# Fitting an antibody to a mixed-charge sheet

How does an antibody grip a surface where acidic, basic and aromatic side chains lie side by side? A charge that attracts one residue may repel the next, and burying a polar group costs it its water. That is the problem posed by this largely β-strand site on a DUF6908 domain-containing protein from Alistipes. All structures and binding outcomes here are computed, not observed.

Target: MKKASEILRGLLALQTTKVDRSDGTYMPVHIEIIEKTDKYDHISLAHYGQQNGDAMRDPEMIIALHKESQQFIPYYYRNDYMGMEQYSVRWTNEGILLNRRLQADHTTFANRWLRNIATQQHLL

Starting antibody Fv: VH: EVQLQQSGVELVRAGSSVKMSCKASGYTFTSADINWVKQRPGQGLEWIGYNYIRKDMVTYNEKFKGKTTLTVDKSSNTAYMQLRSLTSEDSAVYFCARLKRVGGQGAMDYWGQGTTLTVSS VL: DIQMTQIPSSLSASLGDRVSISCRASQDIKDQLNWYQQKPDGTIKLLIYFASSLESGVPSRFSGSGSGTDYSLTISNLEQEDIATYFCQQYLMYPKTFGGGTKLEIK

Predicted complex (target, then binder):
Amino acid sequence: MKKASEILRGLLALQTTKVDRSDGTYMPVHIEIIEKTDKYDHISLAHYGQQNGDAMRDPEMIIALHKESQQFIPYYYRNDYMGMEQYSVRWTNEGILLNRRLQADHTTFANRWLRNIATQQHLL
Amino acid sequence: EVQLQQSGVELVRAGSSVKMSCKASGYTFTSADINWVKQRPGQGLEWIGYNYIRKDMVTYNEKFKGKTTLTVDKSSNTAYMQLRSLTSEDSAVYFCARLKRVGGQGAMDYWGQGTTLTVSS
Amino acid sequence: DIQMTQIPSSLSASLGDRVSISCRASQDIKDQLNWYQQKPDGTIKLLIYFASSLESGVPSRFSGSGSGTDYSLTISNLEQEDIATYFCQQYLMYPKTFGGGTKLEIK
Repeated sequence: MKKASEILRGLLALQTTKVDRSDGTYMPVHIEIIEKTDKYDHISLAHYGQQNGDAMRDPEMIIALHKESQQFIPYYYRNDYMGMEQYSVRWTNEGILLNRRLQADHTTFANRWLRNIATQQHLL
Repeated sequence: EVQLQQSGVELVRAGSSVKMSCKASGYTFTSADINWVKQRPGQGLEWIGYNYIRKDMVTYNEKFKGKTTLTVDKSSNTAYMQLRSLTSEDSAVYFCARLKRVGGQGAMDYWGQGTTLTVSS
Repeated sequence: DIQMTQIPSSLSASLGDRVSISCRASQDIKDQLNWYQQKPDGTIKLLIYFASSLESGVPSRFSGSGSGTDYSLTISNLEQEDIATYFCQQYLMYPKTFGGGTKLEIK
């Protein structure tokens, strides 16, 4: 079973913003590097539904990938159907501060979600 | 330097529409969301919604859905809010505010100066 | 919606005083709380984010504390420029919601 960070890097290596390898059985995966900082790449990972013609995040996560160590830090969750938007990490001049419980929840969800994506989209 | 420059004072008649602007400078426009906030005298602050500029999405507070339309023009780094079917309840100061998509931690770190809307009978 | 109750609604204090403003959420907001300052001229700035983190350029006499449903903003050694209205705001769930505000006056 591949680690979530390896699955994420595998998605990025495809060099596309939309991955759809399921013949319509599963939602396409949307992936984009949305910001690069000195230490991190920040990656948006999303599934979209539709409601009255509007794209609905179901969900979106933002995941920081530490450039040097490849440390995997999911820290943002948004679900438009649930009315939920969460940030678990803050950046300060002295480093990263986090809500430990919420960040652990984000990590647990990201691990499960990326494993599901790997199965659904046939990513070795 | 980050700046959000809002359009000027609006005095409009009830029943009409108004469109106000928020021009951003000093940062990459698509790296952040633009939020809108209403302040009536004595009513505090109400969050209206935001544009997710990078993905061309909008999210509304349900209370304001139908009343407001939030749009952006990426070529001019400008966000717009249109209010329809104006009544005296719409008389307020309207702020735009930046929320960085990355590193913002859910906080609106820069605010425009506000646009005062007065709706007359 | 998460309701934010802010106490007191107004506060009168002397220069040099220490004051505290309470903000209570209708449910656990997991430190997803900001404090904003609105000056008499109407301008708004961020003071505190993530319940207790001081925004860059904000004087250290401002501090935030609390967890769960109960949070506070403390201003030590009050100065004339601290005359303002203070708002808490949760960002755990949308719609994002604000407290009713606390108007601070210097007597």

H: and L: mark the antibody's heavy and light chains, each numbered sequentially. Residues without a prefix belong to the target.

## Design 1

Should we expect H:L99N with H:G106R to leave binding intact? No, it is predicted to be far worse, and the start remains the running best. Both CDR-H3 positions originally just brush Y87; now the model cannot place the antibody confidently. An arginine may be too bulky where glycine sat, but either change could be responsible.

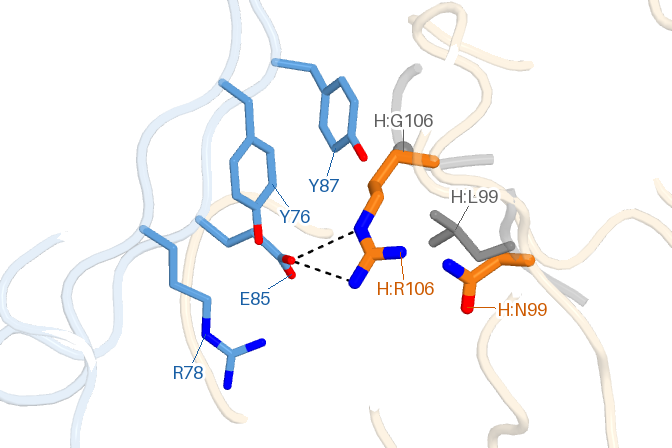
H:G106R and H:L99N near Y76, R78, E85 and Y87, with old side chains gray, new ones orange and target residues blue. In every panel, a dashed line is a polar contact in that particular model; the discussion ignores those that don't recur across predictions.

## Design 2

Do L:S53A and L:L92F tighten or loosen binding? Neither, by prediction, so we keep the start. Alanine gives up the CDR-L2 serine's hydrogen bond and packing with R90, apparently at little cost. In CDR-L3, phenylalanine lies against Q86 as leucine did and preserves the backbone hydrogen bond to E85.

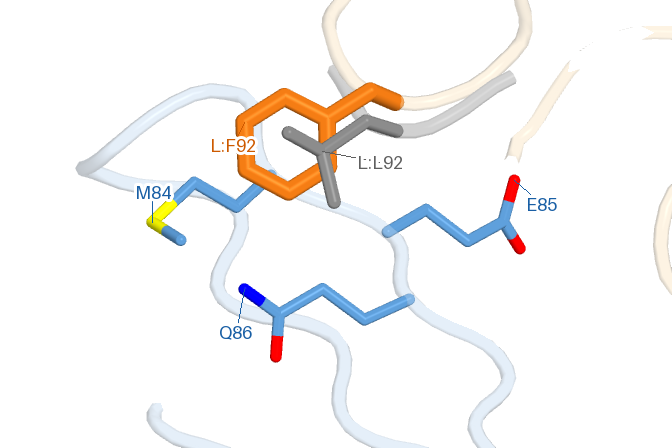
L:L92F beside M84, E85 and Q86.

## Design 3

Could H:Y52H with L:F50T boost affinity? No, predicted binding falls sharply, and the start stands. The CDR-H2 tyrosine hydrogen-bonds to E60, while the CDR-L2 phenylalanine rests against S88, R90, L98 and N99. With both shortened, no reliable pose emerges. Weakening two separate footholds together may be too much.

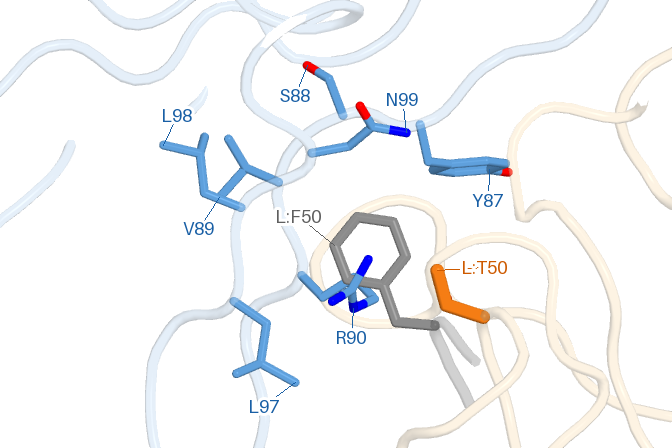
L:F50T beside Y87, S88, R90, L98 and N99.

## Design 4

Should we worry about L:S53G with L:L92F? No, modelled binding stays about level, and the start stays too. Glycine loses the R90 contacts and only grazes L97, while phenylalanine again reproduces leucine's contacts. The serine's hydroxyl looks dispensable, at least alongside L:L92F.

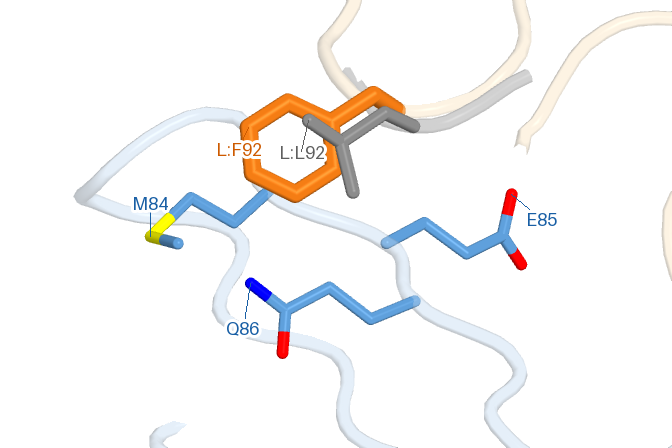
L:L92F with M84, E85 and Q86.

## Design 5

Would you keep H:Q105D with L:F50E? Drop them; predicted binding suffers. The CDR-H3 aspartate forms a salt bridge with R90 but loses glutamine's packing on V89. The glutamate hydrogen-bonds to N99, abandoning phenylalanine's contacts with S88, R90 and L98. Perhaps the new bonds cannot repay the lost packing and the cost of stripping water from two carboxylates.

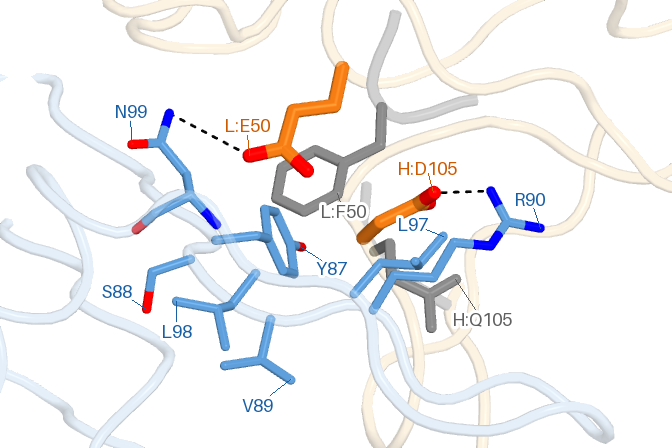
L:F50E and H:Q105D near V89, R90, L98 and N99.

## Design 6

What should we expect from H:L99R with L:K30N? Probably improved binding, making this the running best. Where leucine hardly reached Y87, arginine forms a salt bridge with E85, although it also approaches the positive R78. In CDR-L1, asparagine hydrogen-bonds to the target's N99, as lysine's backbone did. The salt bridge is a plausible cause, but the changes are not tested apart.

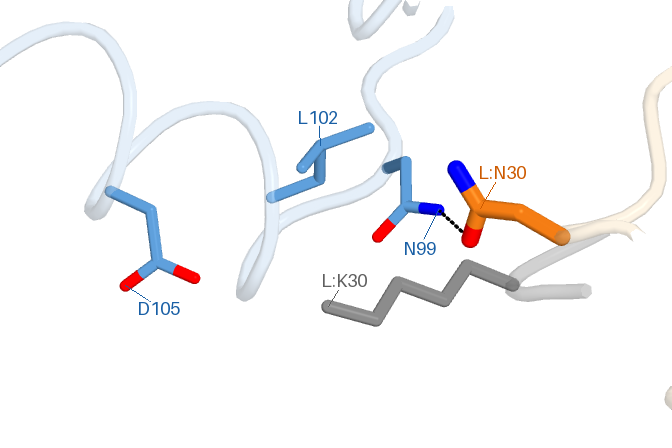
L:K30N near the target's N99, L102 and D105.

## Design 7

Will L:Y91H leave binding intact or shift it? The prediction is a shift for the better, and histidine joins the running best. Both rings pack against Y87 from CDR-L3. Elsewhere, H:R99 is no longer close to R78, but hydrogen bonds to R78 and Y76 disappear. The contacts do not clearly explain the gain.

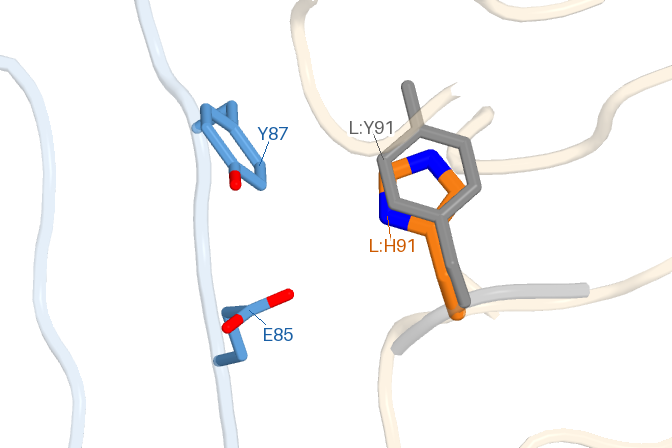
L:Y91H beside E85 and Y87.

## Design 8

With H:G106L and L:Q32N, is binding tighter or looser? Looser, the model suggests, so neither is kept. Leucine adds packing on E85 and Y87, but L:H91 loses its contact with Y87. In CDR-L1, glutamine hydrogen-bonds to the backbone of E85 and Y87, whereas asparagine, one carbon shorter, makes no lasting contact. Lost reach and crowding could both contribute.

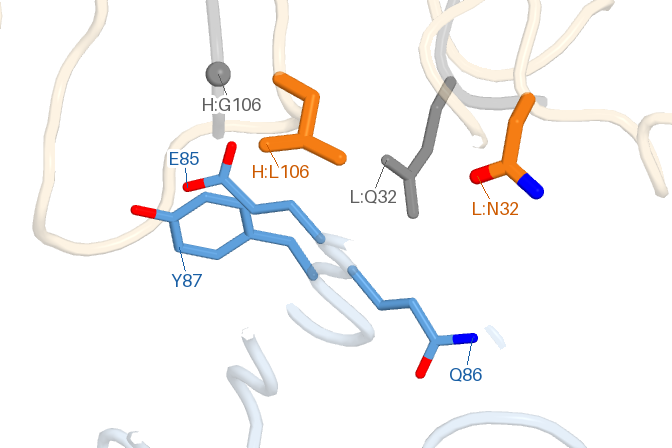
H:G106L and L:Q32N near E85, Q86 and Y87.

## Design 9

Could L:S52L with L:S56N strengthen binding? It likely stays level, and the running best holds. Both lie at the interface's edge in CDR-L2. Leucine skims R90 just as serine did, and asparagine turns a faint contact with N93 into a hydrogen bond. Such a peripheral bond may be little better than one to water.

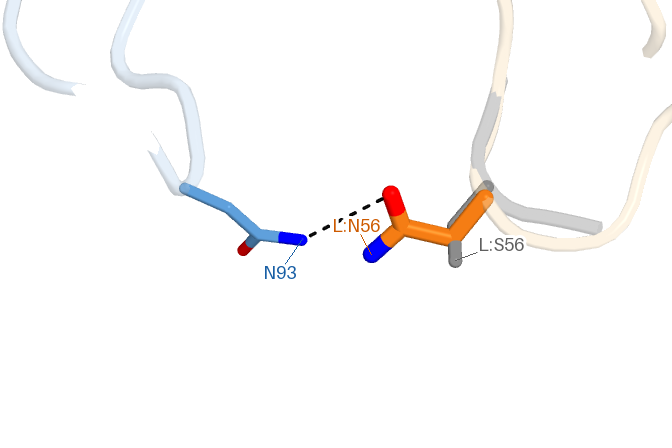
L:S56N beside N93.

## Design 10

Should we worry about L:Y49T with L:F50Q? Yes, binding is predicted to worsen, so both are discarded. The framework tyrosine only grazes T92, and threonine only grazes R90. Glutamine surrenders phenylalanine's packing on Y87 and R90, while L:Q32 loses its bond to the E85 backbone. A flexible polar side chain may suit this patch poorly, though L:Y49T could share the blame.

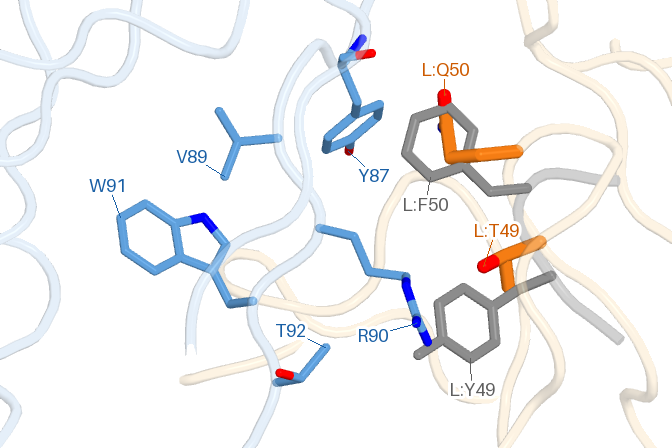
L:F50Q and L:Y49T near Y87, R90 and T92.

## Design 11

Would you keep L:Y94R? Predicted binding hardly moves, so tyrosine stays. This CDR-L3 tyrosine packs and hydrogen-bonds with R78 and E85. Arginine trades those contacts for a salt bridge with D80, keeps the backbone bond to G83, and brings its positive charge near R78. The gains and losses seem to cancel.

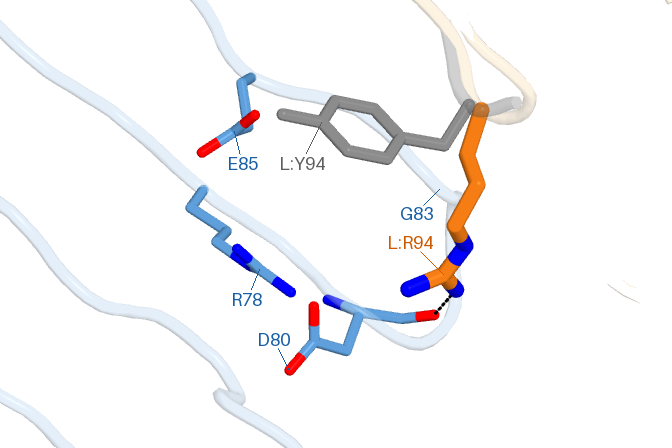
L:Y94R among R78, D80, G83 and E85.

## Design 12

What is the likely outcome of H:G103F with H:Q105R? Stronger predicted binding, and a new running best. Glycine scarcely meets W91, but phenylalanine nestles among E35, T37, H42 and W91, while its backbone hydrogen-bonds to Y75 and W91. H:K100 also gains a salt bridge with E35. Arginine merely brushes Y87, giving up glutamine's contacts with R90 and W91. Filling a hollow with the ring is the likelier explanation, though no design isolates it.

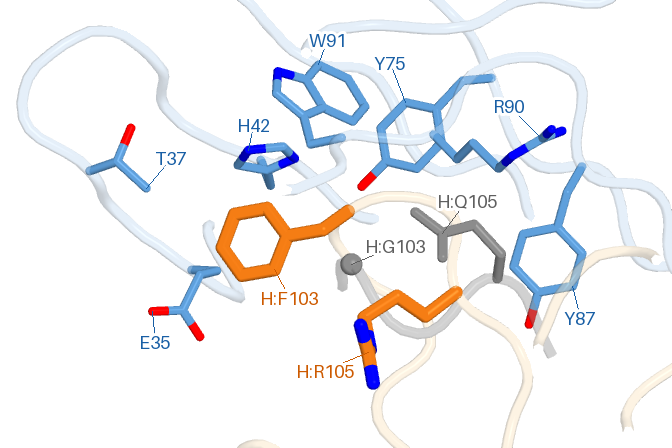
H:G103F and H:Q105R near E35, T37, H42, Y75, R90 and W91.

## Design 13

Should H:R54F with H:T59E alter binding? Not appreciably, by prediction, so neither is adopted. In CDR-H2, phenylalanine keeps arginine's packing on E32 and I34 but loses the E32 salt bridge and the bond to the I34 backbone. Glutamate replaces threonine's hydrogen bond to R57 with salt bridges to R57 and R78, while nearing the negative D80. These trades may offset each other.

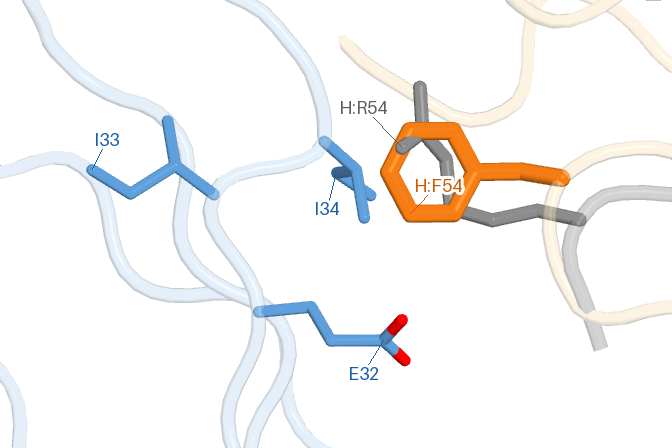
H:R54F beside E32, I33 and I34.

## Design 14

Does L:Y94D tighten or loosen binding? It tightens it in the model and becomes the running best. Aspartate gives up tyrosine's packing on R78 and E85, keeps the backbone bond to G83, and forms a salt bridge with R78. E85 is now an unfriendly neighbour, but H:R99 and L:K96 pair with it and may soften the repulsion. Since arginine here brought no gain, complementing R78 seems to be what helps.

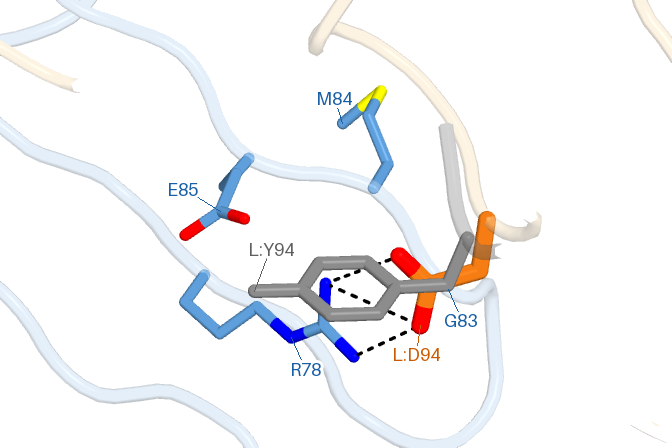
L:Y94D among R78, G83, M84 and E85.

## Design 15

Could H:R54L with L:F50P raise affinity? It is predicted to stay about the same, so the running best stands. Leucine retains only the packing on I34. Proline loses the packing on Y87 and R90, but its backbone hydrogen-bonds to R90, and L:Y49 now leans on that arginine. Such compensation may make an aromatic ring optional at L:50.

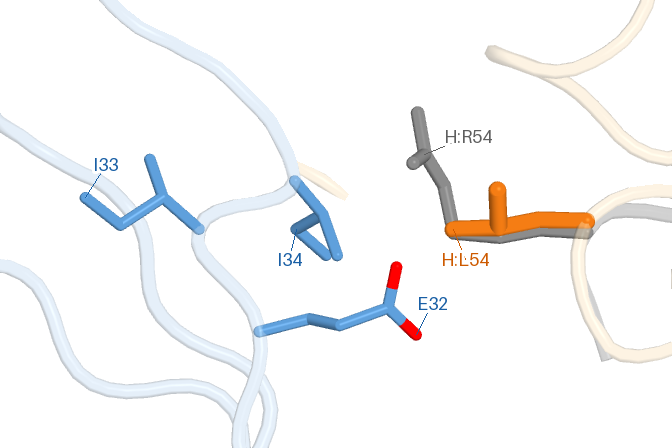
H:R54L beside E32, I33 and I34.

## Design 16

Is L:F50W cause for concern? No, it appears to leave predicted binding alone, and phenylalanine stays. Tryptophan keeps the contacts with Y87 and R90 and spreads onto S88 and V89. More contact brings no evident reward here.

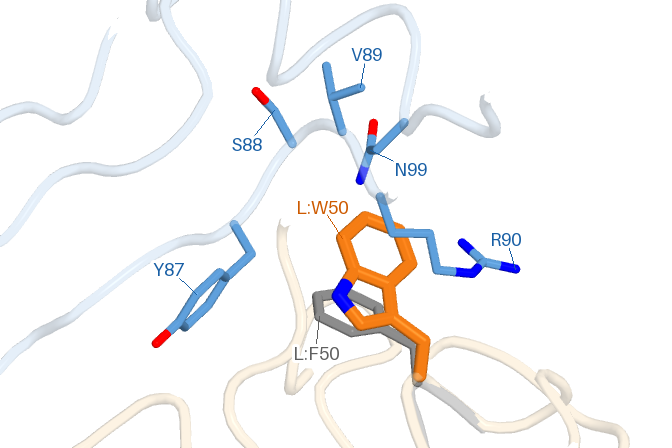
L:F50W beside Y87, S88, V89 and R90.

## What this target wants

The best overall is design 14, carrying H:L99R, H:G103F, H:Q105R, L:K30N, L:Y91H and L:Y94D. It is predicted to bind far better than the start, with a confidently modelled interface.

Final sequence: VH: EVQLQQSGVELVRAGSSVKMSCKASGYTFTSADINWVKQRPGQGLEWIGYNYIRKDMVTYNEKFKGKTTLTVDKSSNTAYMQLRSLTSEDSAVYFCARRKRVFGRGAMDYWGQGTTLTVSS VL: DIQMTQIPSSLSASLGDRVSISCRASQDINDQLNWYQQKPDGTIKLLIYFASSLESGVPSRFSGSGSGTDYSLTISNLEQEDIATYFCQQHLMDPKTFGGGTKLEIK

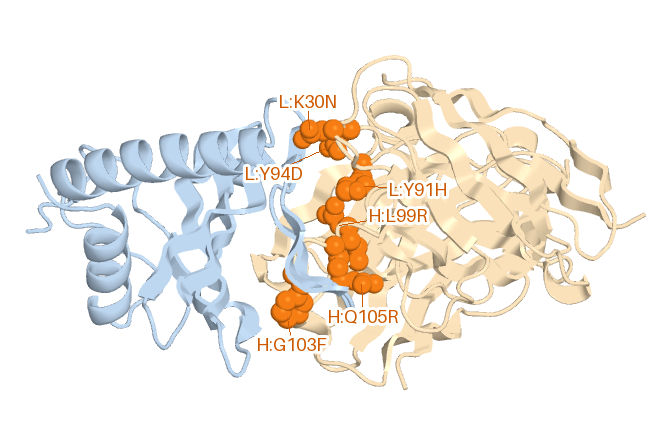
The final complex, with the target pale blue, the binder pale orange and side chains that differ from the start as orange spheres.

The predictions favor charges matched to their partners: aspartate at L:94 facing R78, and arginine at H:99 facing E85. They favor phenylalanine at H:103 against H42 and W91, and histidine over tyrosine at L:91 beside Y87. Only the L:91 and L:94 preferences rest on single changes.

They also support keeping tyrosine at H:52 for E60, glutamine at L:32 for the target's backbone, glycine at H:106 and a nonpolar side chain at L:50. Shortening H:52 or L:32, enlarging H:106, and making L:50 polar all appear only in designs with weaker predicted binding, though always alongside another change. H:54, L:52, L:53, L:56 and L:92 seem tolerant. Above all, avoid judging a change by its new bonds alone, without asking what it gives up and which charges lie next door.